Client: A tryptophan stands out at this site on the target, an iron chaperone from Aeromicrobium. My binder is a nanobody.

Target: MTERFETVDEYIASFPSEVQVILEEVRSTIKAAIPGSGETIRYQMPCATLGDRYLIHYAGWKKHVGLYPVPVAGADLEPEIAPLRSDTDTVKLMYDRPVPRELLARIVQFIAAKR

Starting binder: QVQLQESGGGLVQAGGSLRLSCAASGSISDMSLMGWYRQAPGKEREFVAGIRFLDLTKYADSVKGRFTISRDNAKNTVYLQMNSLKPEDTAVYYCAVGKVSWDDPFKLDPKGDIYWGQGTQVTVSS

A model of the two together, with the target as the first chain:
Amino acid sequence: MTERFETVDEYIASFPSEVQVILEEVRSTIKAAIPGSGETIRYQMPCATLGDRYLIHYAGWKKHVGLYPVPVAGADLEPEIAPLRSDTDTVKLMYDRPVPRELLARIVQFIAAKR
Amino acid sequence: QVQLQESGGGLVQAGGSLRLSCAASGSISDMSLMGWYRQAPGKEREFVAGIRFLDLTKYADSVKGRFTISRDNAKNTVYLQMNSLKPEDTAVYYCAVGKVSWDDPFKLDPKGDIYWGQGTQVTVSS
């Protein structure tokens, strides 16, 4: 049976405490990067919103936080994203490394600016 | 309670193309992984391609750039377009659906229900 979450708080609380810290760091970085942004649950994972737009989803896994979708970016940003890409439009933030807050903010701002 | 029906296999010469289809009946969660797997004689079944929510995809290294997975949610059908086929692609191809594993979001969770199709033979002659 798939666990159902109604809020991002419920989602994050379902993880081990060390993962909760990382998920909260991702959450707060996104909120700070996009003033006026909201959040919801989509596909049983957190999703940042701006008005009626769904900007980016994130989820905790055993060894990483996944970010979805991260489209191919422009020449200045894509080289910094590329080492973190794994699959189609997927970015992985491995738990054994610090959350790259500045890069994450730039990613979310890029997504918000696309329309 | 999910039934899967593959089609589209056959015999093709090297360099050719085939398109596999997997029609699903029953309810499939939007959190499910749908994927294609293959098994050559004397070998273990291996991952070929998978598709998740937002049409996120992953491919085995041996098929990247040649195979494309896609789906039509209205028809509850997953496709595998196979181009530039090689003799080493010869295998029985299976589609599967199940919940993702926590340690790899493109791996079926062996502790969950996994539904498999009957398989379709693909033979690539040199």

How do they meet?

Consultant: That tryptophan is the target's Trp61, and the binder's CDR3 loop rests against it. CDR1 touches target Tyr43 and Gln44, while CDR2 covers target Tyr43, Met45 and Tyr68. These structures are computed, so every effect on binding is a prediction, not a measurement. Numbering runs sequentially along each chain, without an antibody scheme. Substitutions go into the best binder so far, the template.

Client: Does leucine in place of Phe106 make the binder stickier?

Consultant: Yes, it is predicted to be stickier. Either side chain at this CDR3 position lies against target Asp87. Elsewhere, binder Met31 and Phe53 gain contact with target Trp61, and binder Trp102 with target Gly60. Met31 leaves target Tyr43 and Gln44, and binder Thr57 loses a hydrogen bond to target Thr88. The smaller leucine may let the loops settle around Trp61. This design becomes the template.

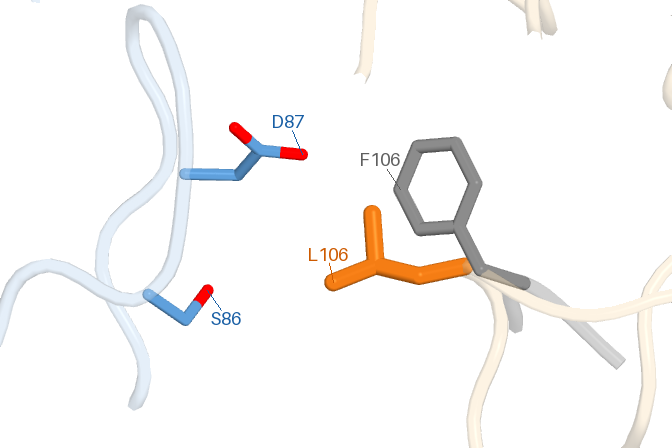
Leucine (orange) in place of binder Phe106 (gray), with target Ser86 and Asp87 (blue). Each close-up shows one of several predicted models, with close polar atoms joined by dashes; some don't hold up in repeat predictions, and the text doesn't count them.

Client: Does isoleucine in place of Arg52 impair binding?

Consultant: Yes, predicted binding is severely impaired. This CDR2 arginine hydrogen-bonds to target Thr90, which isoleucine's side chain cannot do. That may matter in this template, but the design has no reliable pose to confirm it. The template stays.

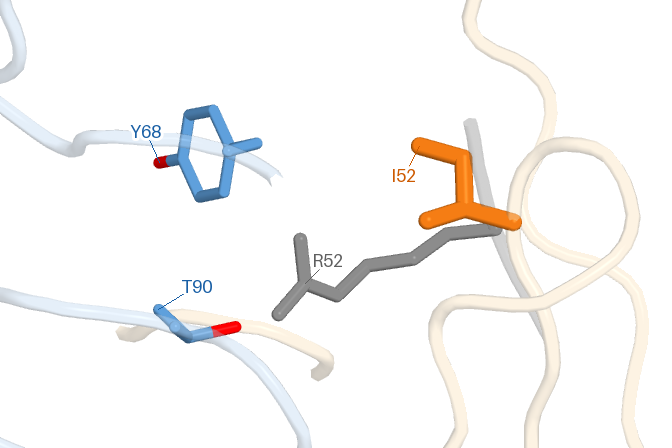
Isoleucine in place of binder Arg52, overlaid on the template's pose beside target Tyr68 and Thr90.

Client: Does arginine in place of Lys99 reduce the binder's hold?

Consultant: No, the modelled hold is essentially unaffected. Both side chains are positively charged, and neither makes lasting contact with the target from this CDR3 position. The template keeps lysine.

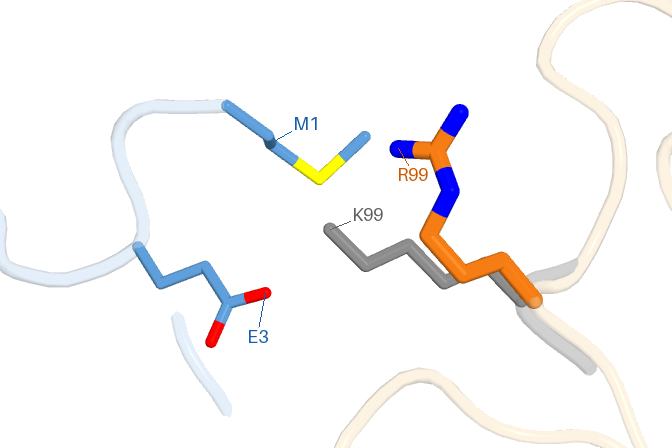
Arginine in place of binder Lys99, with target Met1 and Glu3.

Client: Suppose a design combines isoleucine in place of Arg52, arginine in place of Lys99 and phenylalanine in place of Leu106. Is it a poorer binder?

Consultant: No, a better one, by prediction. Ile52 gives up the hydrogen bond to target Thr90, Arg99 reaches target Met1, and the restored Phe106 sits against target Asp87. Binder Asp104 gains a salt bridge to target Lys92, while binder Met31 and Leu56 pick up target Gln44 and Thr90, respectively. Binder Trp102 loses target Gly60, and binder Pro105 loses target His64.

The bond to Thr90 is evidently dispensable here, so isoleucine's effect seems to depend on the accompanying substitutions. None earns the credit alone, and all three pass into the new template.

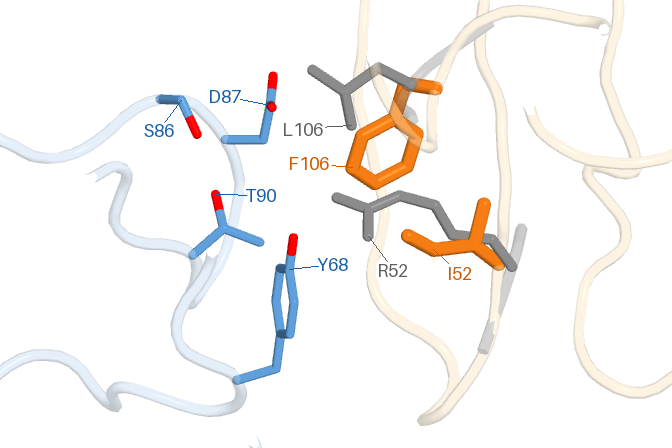
Phenylalanine in place of binder Leu106 and isoleucine in place of Arg52, with target Tyr68, Ser86, Asp87 and Thr90.

Client: With methionine in place of Phe53, threonine in place of Tyr59 and isoleucine in place of Val100, does it bind more or less avidly?

Consultant: Much less avidly, the predictions suggest. Phe53 in CDR2 spans target Tyr43, Met45, Trp61 and Tyr68. The design docks differently, with methionine keeping only Trp61. Ile100 loses valine's contact with that tryptophan, and position 59 has no stable contact either way. A flexible chain may replace a flat ring poorly among these aromatics, though that substitution is not isolated. The template stands.

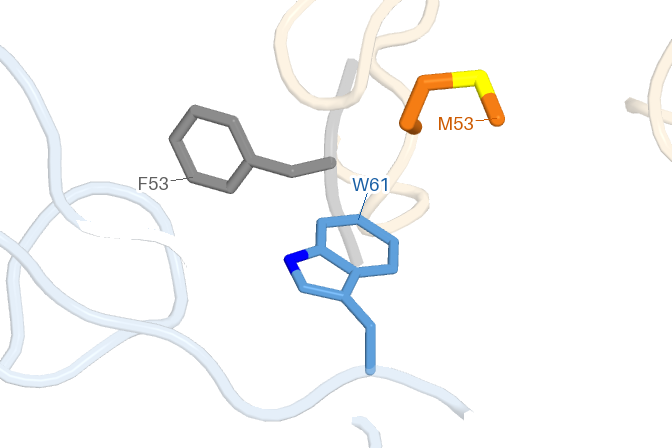
Methionine in place of binder Phe53 near target Trp61, with the template overlaid on this design's pose.

Client: Take isoleucine in place of Leu54, phenylalanine in place of Leu56 and leucine in place of Pro105. Is the effect on affinity positive, negative or null?

Consultant: Strongly negative, as computed. In the template, Leu54 nestles against target Tyr43, His57 and Tyr68, Leu56 against target Tyr68, Asp89 and Thr90, and Pro105 against target Trp61. The binder now sits differently: Ile54 has no settled partner, Phe56 meets target Met1, Tyr43 and Gln44, and Leu105 meets Tyr43. All remain nonpolar, which suggests that shape matters. None is kept.

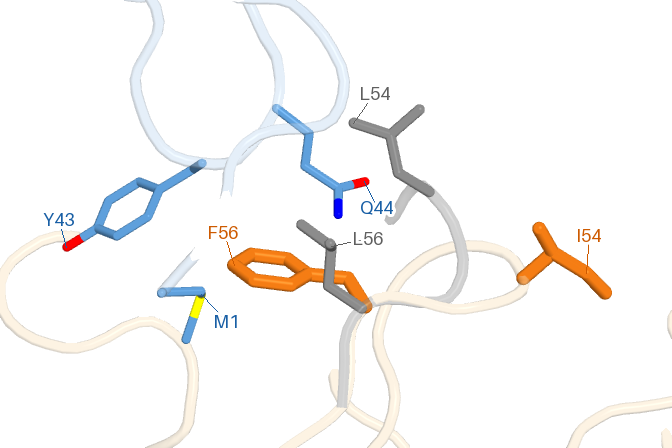
Phenylalanine in place of binder Leu56 and isoleucine in place of Leu54, with the template overlaid, near target Met1, Tyr43 and Gln44.

Client: Does tyrosine in place of Leu54 make the binder stickier?

Consultant: No, it is predicted to be far less sticky. Leucine's fit against target Tyr43, His57 and Tyr68 gives way to no dependable pose. A large, rigid ring with a hydroxyl may not fit that space. Leucine stays.

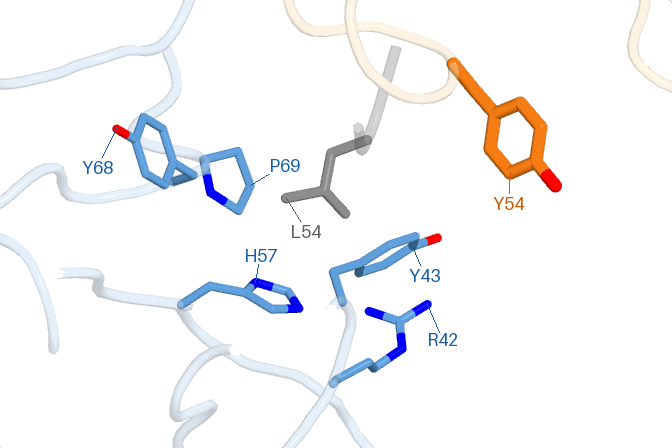
Tyrosine in place of binder Leu54, overlaid on the template's pose near target Tyr43, His57 and Tyr68.

Client: Do glutamate in place of Asp30, serine in place of Arg99 and leucine in place of Phe106 impair binding?

Consultant: Yes, modelled binding is badly impaired. The original residues touch target Tyr43, Met1 and Asp87, respectively, but the design cannot be placed with confidence, so the cause is unclear. Leucine at 106 helps the starting binder, yet guarantees nothing in this combination. The template is unchanged.

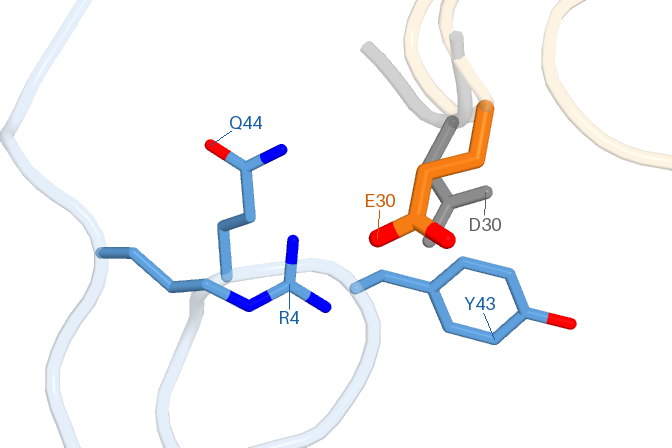
Glutamate in place of binder Asp30, overlaid on the template's pose near target Arg4, Tyr43 and Gln44.

Client: Do tyrosine in place of Thr57, isoleucine in place of Asp104 and tyrosine in place of Phe106 reduce the hold?

Consultant: Yes, the expected hold is greatly reduced. The binder loses threonine's hydrogen bond to target Thr88, aspartate's salt bridge to target Lys92 and phenylalanine's contact with target Asp87. In a different pose, Tyr57 only grazes target Met1, Ile104 target Arg42 and Tyr43, and Tyr106 that same Tyr43. The lost polar links may help orient the binder, and the template retains them.

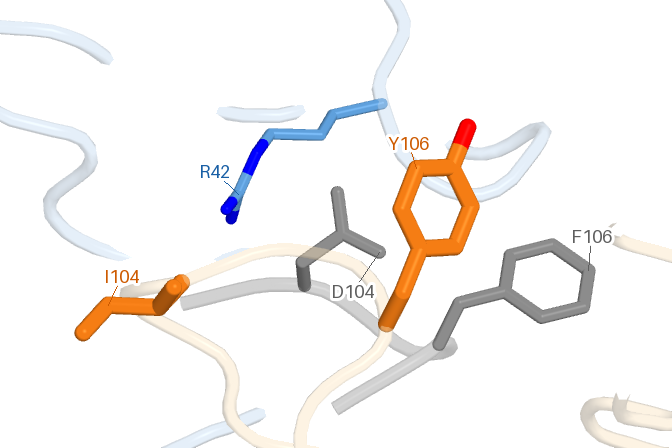
Tyrosine in place of binder Phe106 and isoleucine in place of Asp104, with the template overlaid, near target Arg42.

Client: Suppose there is lysine in place of Pro105. Is the binder poorer?

Consultant: Yes, much poorer in the prediction. Proline lies against target Trp61 and restricts the CDR3 backbone, whereas the lysine design finds no convincing pose. Lysine may loosen the loop, and it could bring positive charge near target Lys92. Proline stays.

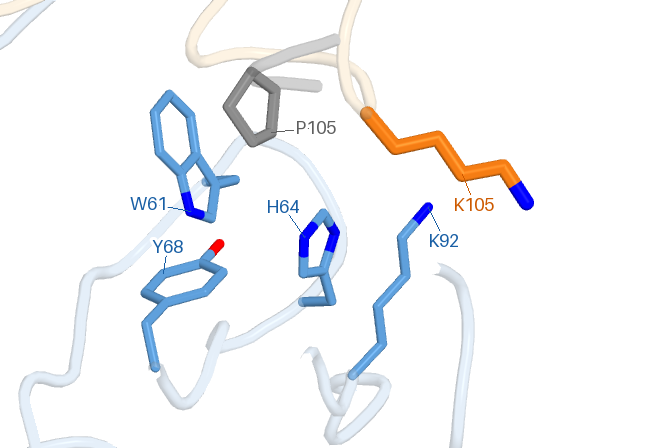
Lysine in place of binder Pro105, overlaid on the template's pose near target Trp61, His64, Tyr68 and Lys92.

Client: With isoleucine in place of Met31, proline in place of Leu54 and phenylalanine in place of Leu108, is binding more or less avid?

Consultant: Far less avid, as modelled. Met31 in CDR1 touches target Met1, Gln44, Met45 and Trp61, while isoleucine holds none of them. Pro54 only brushes target Tyr43, giving up target His57 and Tyr68, and position 108 has no lasting contact before or after. The pose shifts, parting binder Asp30, Phe53 and Leu56 from target Tyr43, Trp61 and Thr90, respectively. Shorter reach at 31 and 54 is a plausible cause. The template stays.

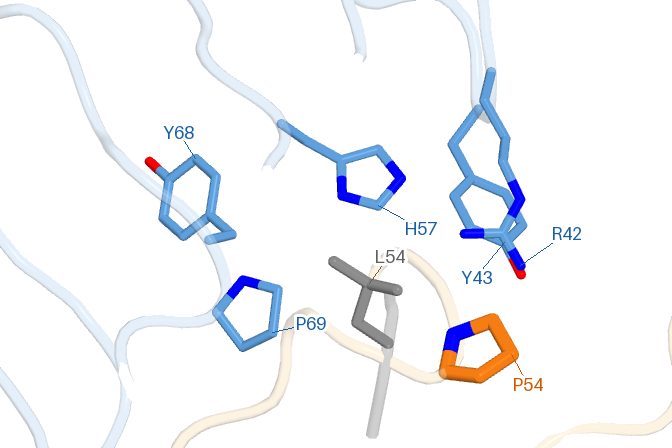
Proline in place of binder Leu54, with target Tyr43, His57 and Tyr68.

Client: What about glycine in place of Met31, proline in place of Leu54 and phenylalanine in place of Trp102: positive, negative or null?

Consultant: Sharply negative for predicted affinity. Phe102 preserves tryptophan's contacts with target Phe15, Trp61 and Lys62, including the backbone hydrogen bond to Lys62. But Gly31 trades methionine's broad contact for a faint touch on target Tyr43, and Pro54 keeps only Tyr43. Binder Phe53 also loses target Trp61 and Tyr68, and binder Leu56 loses target Thr90. This points toward positions 31 and 54, without proving Phe102 harmless. Nothing carries forward.

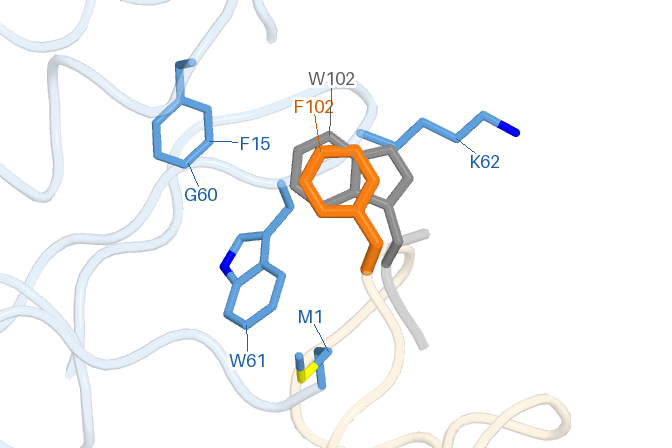
Phenylalanine in place of binder Trp102, with target Phe15, Trp61 and Lys62.

Client: Does arginine in place of Leu54 make the binder stickier?

Consultant: No, it is computed to be much less sticky. No trustworthy pose emerges. The space leucine occupies beside target Tyr43, His57 and Tyr68 probably suits a long, charged chain poorly, especially with target Arg42 nearby. The template keeps leucine.

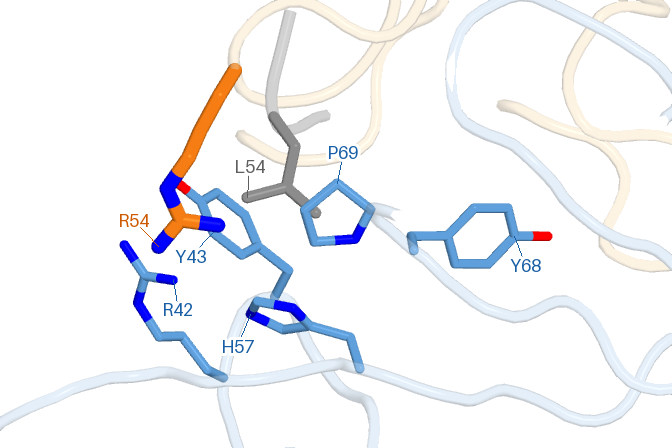
Arginine in place of binder Leu54, overlaid on the template's pose near target Arg42, Tyr43, His57 and Tyr68.

Client: Do leucine in place of Met31, serine in place of Leu56 and arginine in place of Phe106 impair binding?

Consultant: Yes, predicted binding suffers heavily. The pose is too uncertain to assign new contacts. Leucine may not match methionine's reach toward target Met45 and Trp61, and serine offers less surface to target Tyr68. Arginine could in principle pair with target Asp87, phenylalanine's partner, but nothing shows that it does. The template stands.

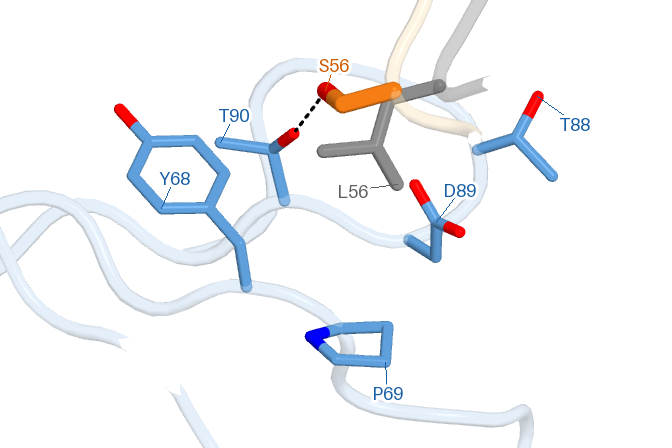
Serine in place of binder Leu56, with target Tyr68, Asp89 and Thr90.

Client: Do arginine in place of Asp30, tyrosine in place of Phe53 and leucine in place of Pro105 reduce the hold?

Consultant: Yes, the modelled hold is far weaker. These substitutions reverse a charge beside target Tyr43, add a hydroxyl among target Tyr43, Met45, Trp61 and Tyr68, and remove the proline against Trp61. Any could be responsible, and without a credible pose the contacts cannot say which. None is adopted.

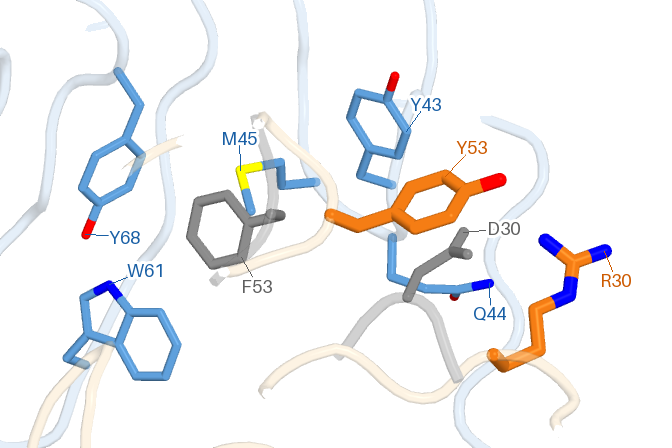
Tyrosine in place of binder Phe53 and arginine in place of Asp30, with target Tyr43, Gln44, Met45, Trp61 and Tyr68.

Client: Which design is best overall?

Consultant: The one with isoleucine in place of Arg52 and arginine in place of Lys99, with Phe106 restored. It is predicted to bind far better than the starting binder, through a confidently modelled interface.

Final binder: QVQLQESGGGLVQAGGSLRLSCAASGSISDMSLMGWYRQAPGKEREFVAGIIFLDLTKYADSVKGRFTISRDNAKNTVYLQMNSLKPEDTAVYYCAVGRVSWDDPFKLDPKGDIYWGQGTQVTVSS

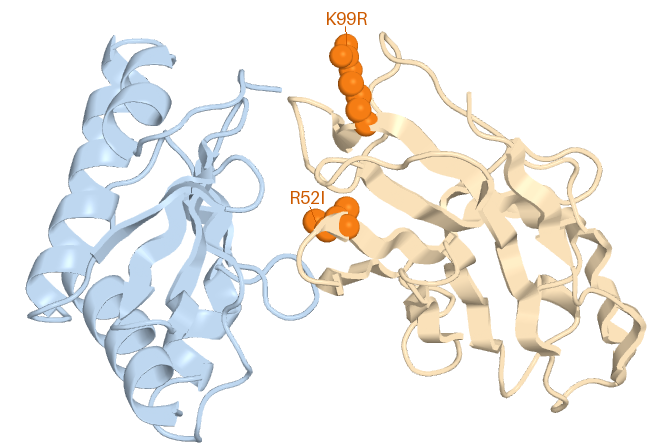
The final complex, with the target pale blue, the binder pale orange and the side chains that differ from the start as orange spheres.

Client: What does this target want from a binder?

Consultant: The predictions favor closely fitted nonpolar side chains over target Tyr43, Met45, Trp61 and Tyr68. On the binder, that means flexible Met31, aromatic Phe53, leucines at 54 and 56, and compact Val100 and Pro105. An aromatic ring at 102 covers target Phe15 and Trp61, while its backbone bonds to target Lys62.

Around that core they favor matched polar partners: binder Thr57 with target Thr88, binder Lys58 with target Asp87, and binder Asp103 and Asp104 with target Lys62 and Lys92, respectively. Binder positions 52, 99 and 106 are best judged together, with isoleucine, arginine and phenylalanine the preferred set.

The clearest things to avoid are tyrosine or arginine at 54 and lysine at 105, each predicted to be very costly alone. The predictions also discourage shrinking Met31, removing the ring at 53 or stripping away the polar links, though that evidence comes only from combined substitutions.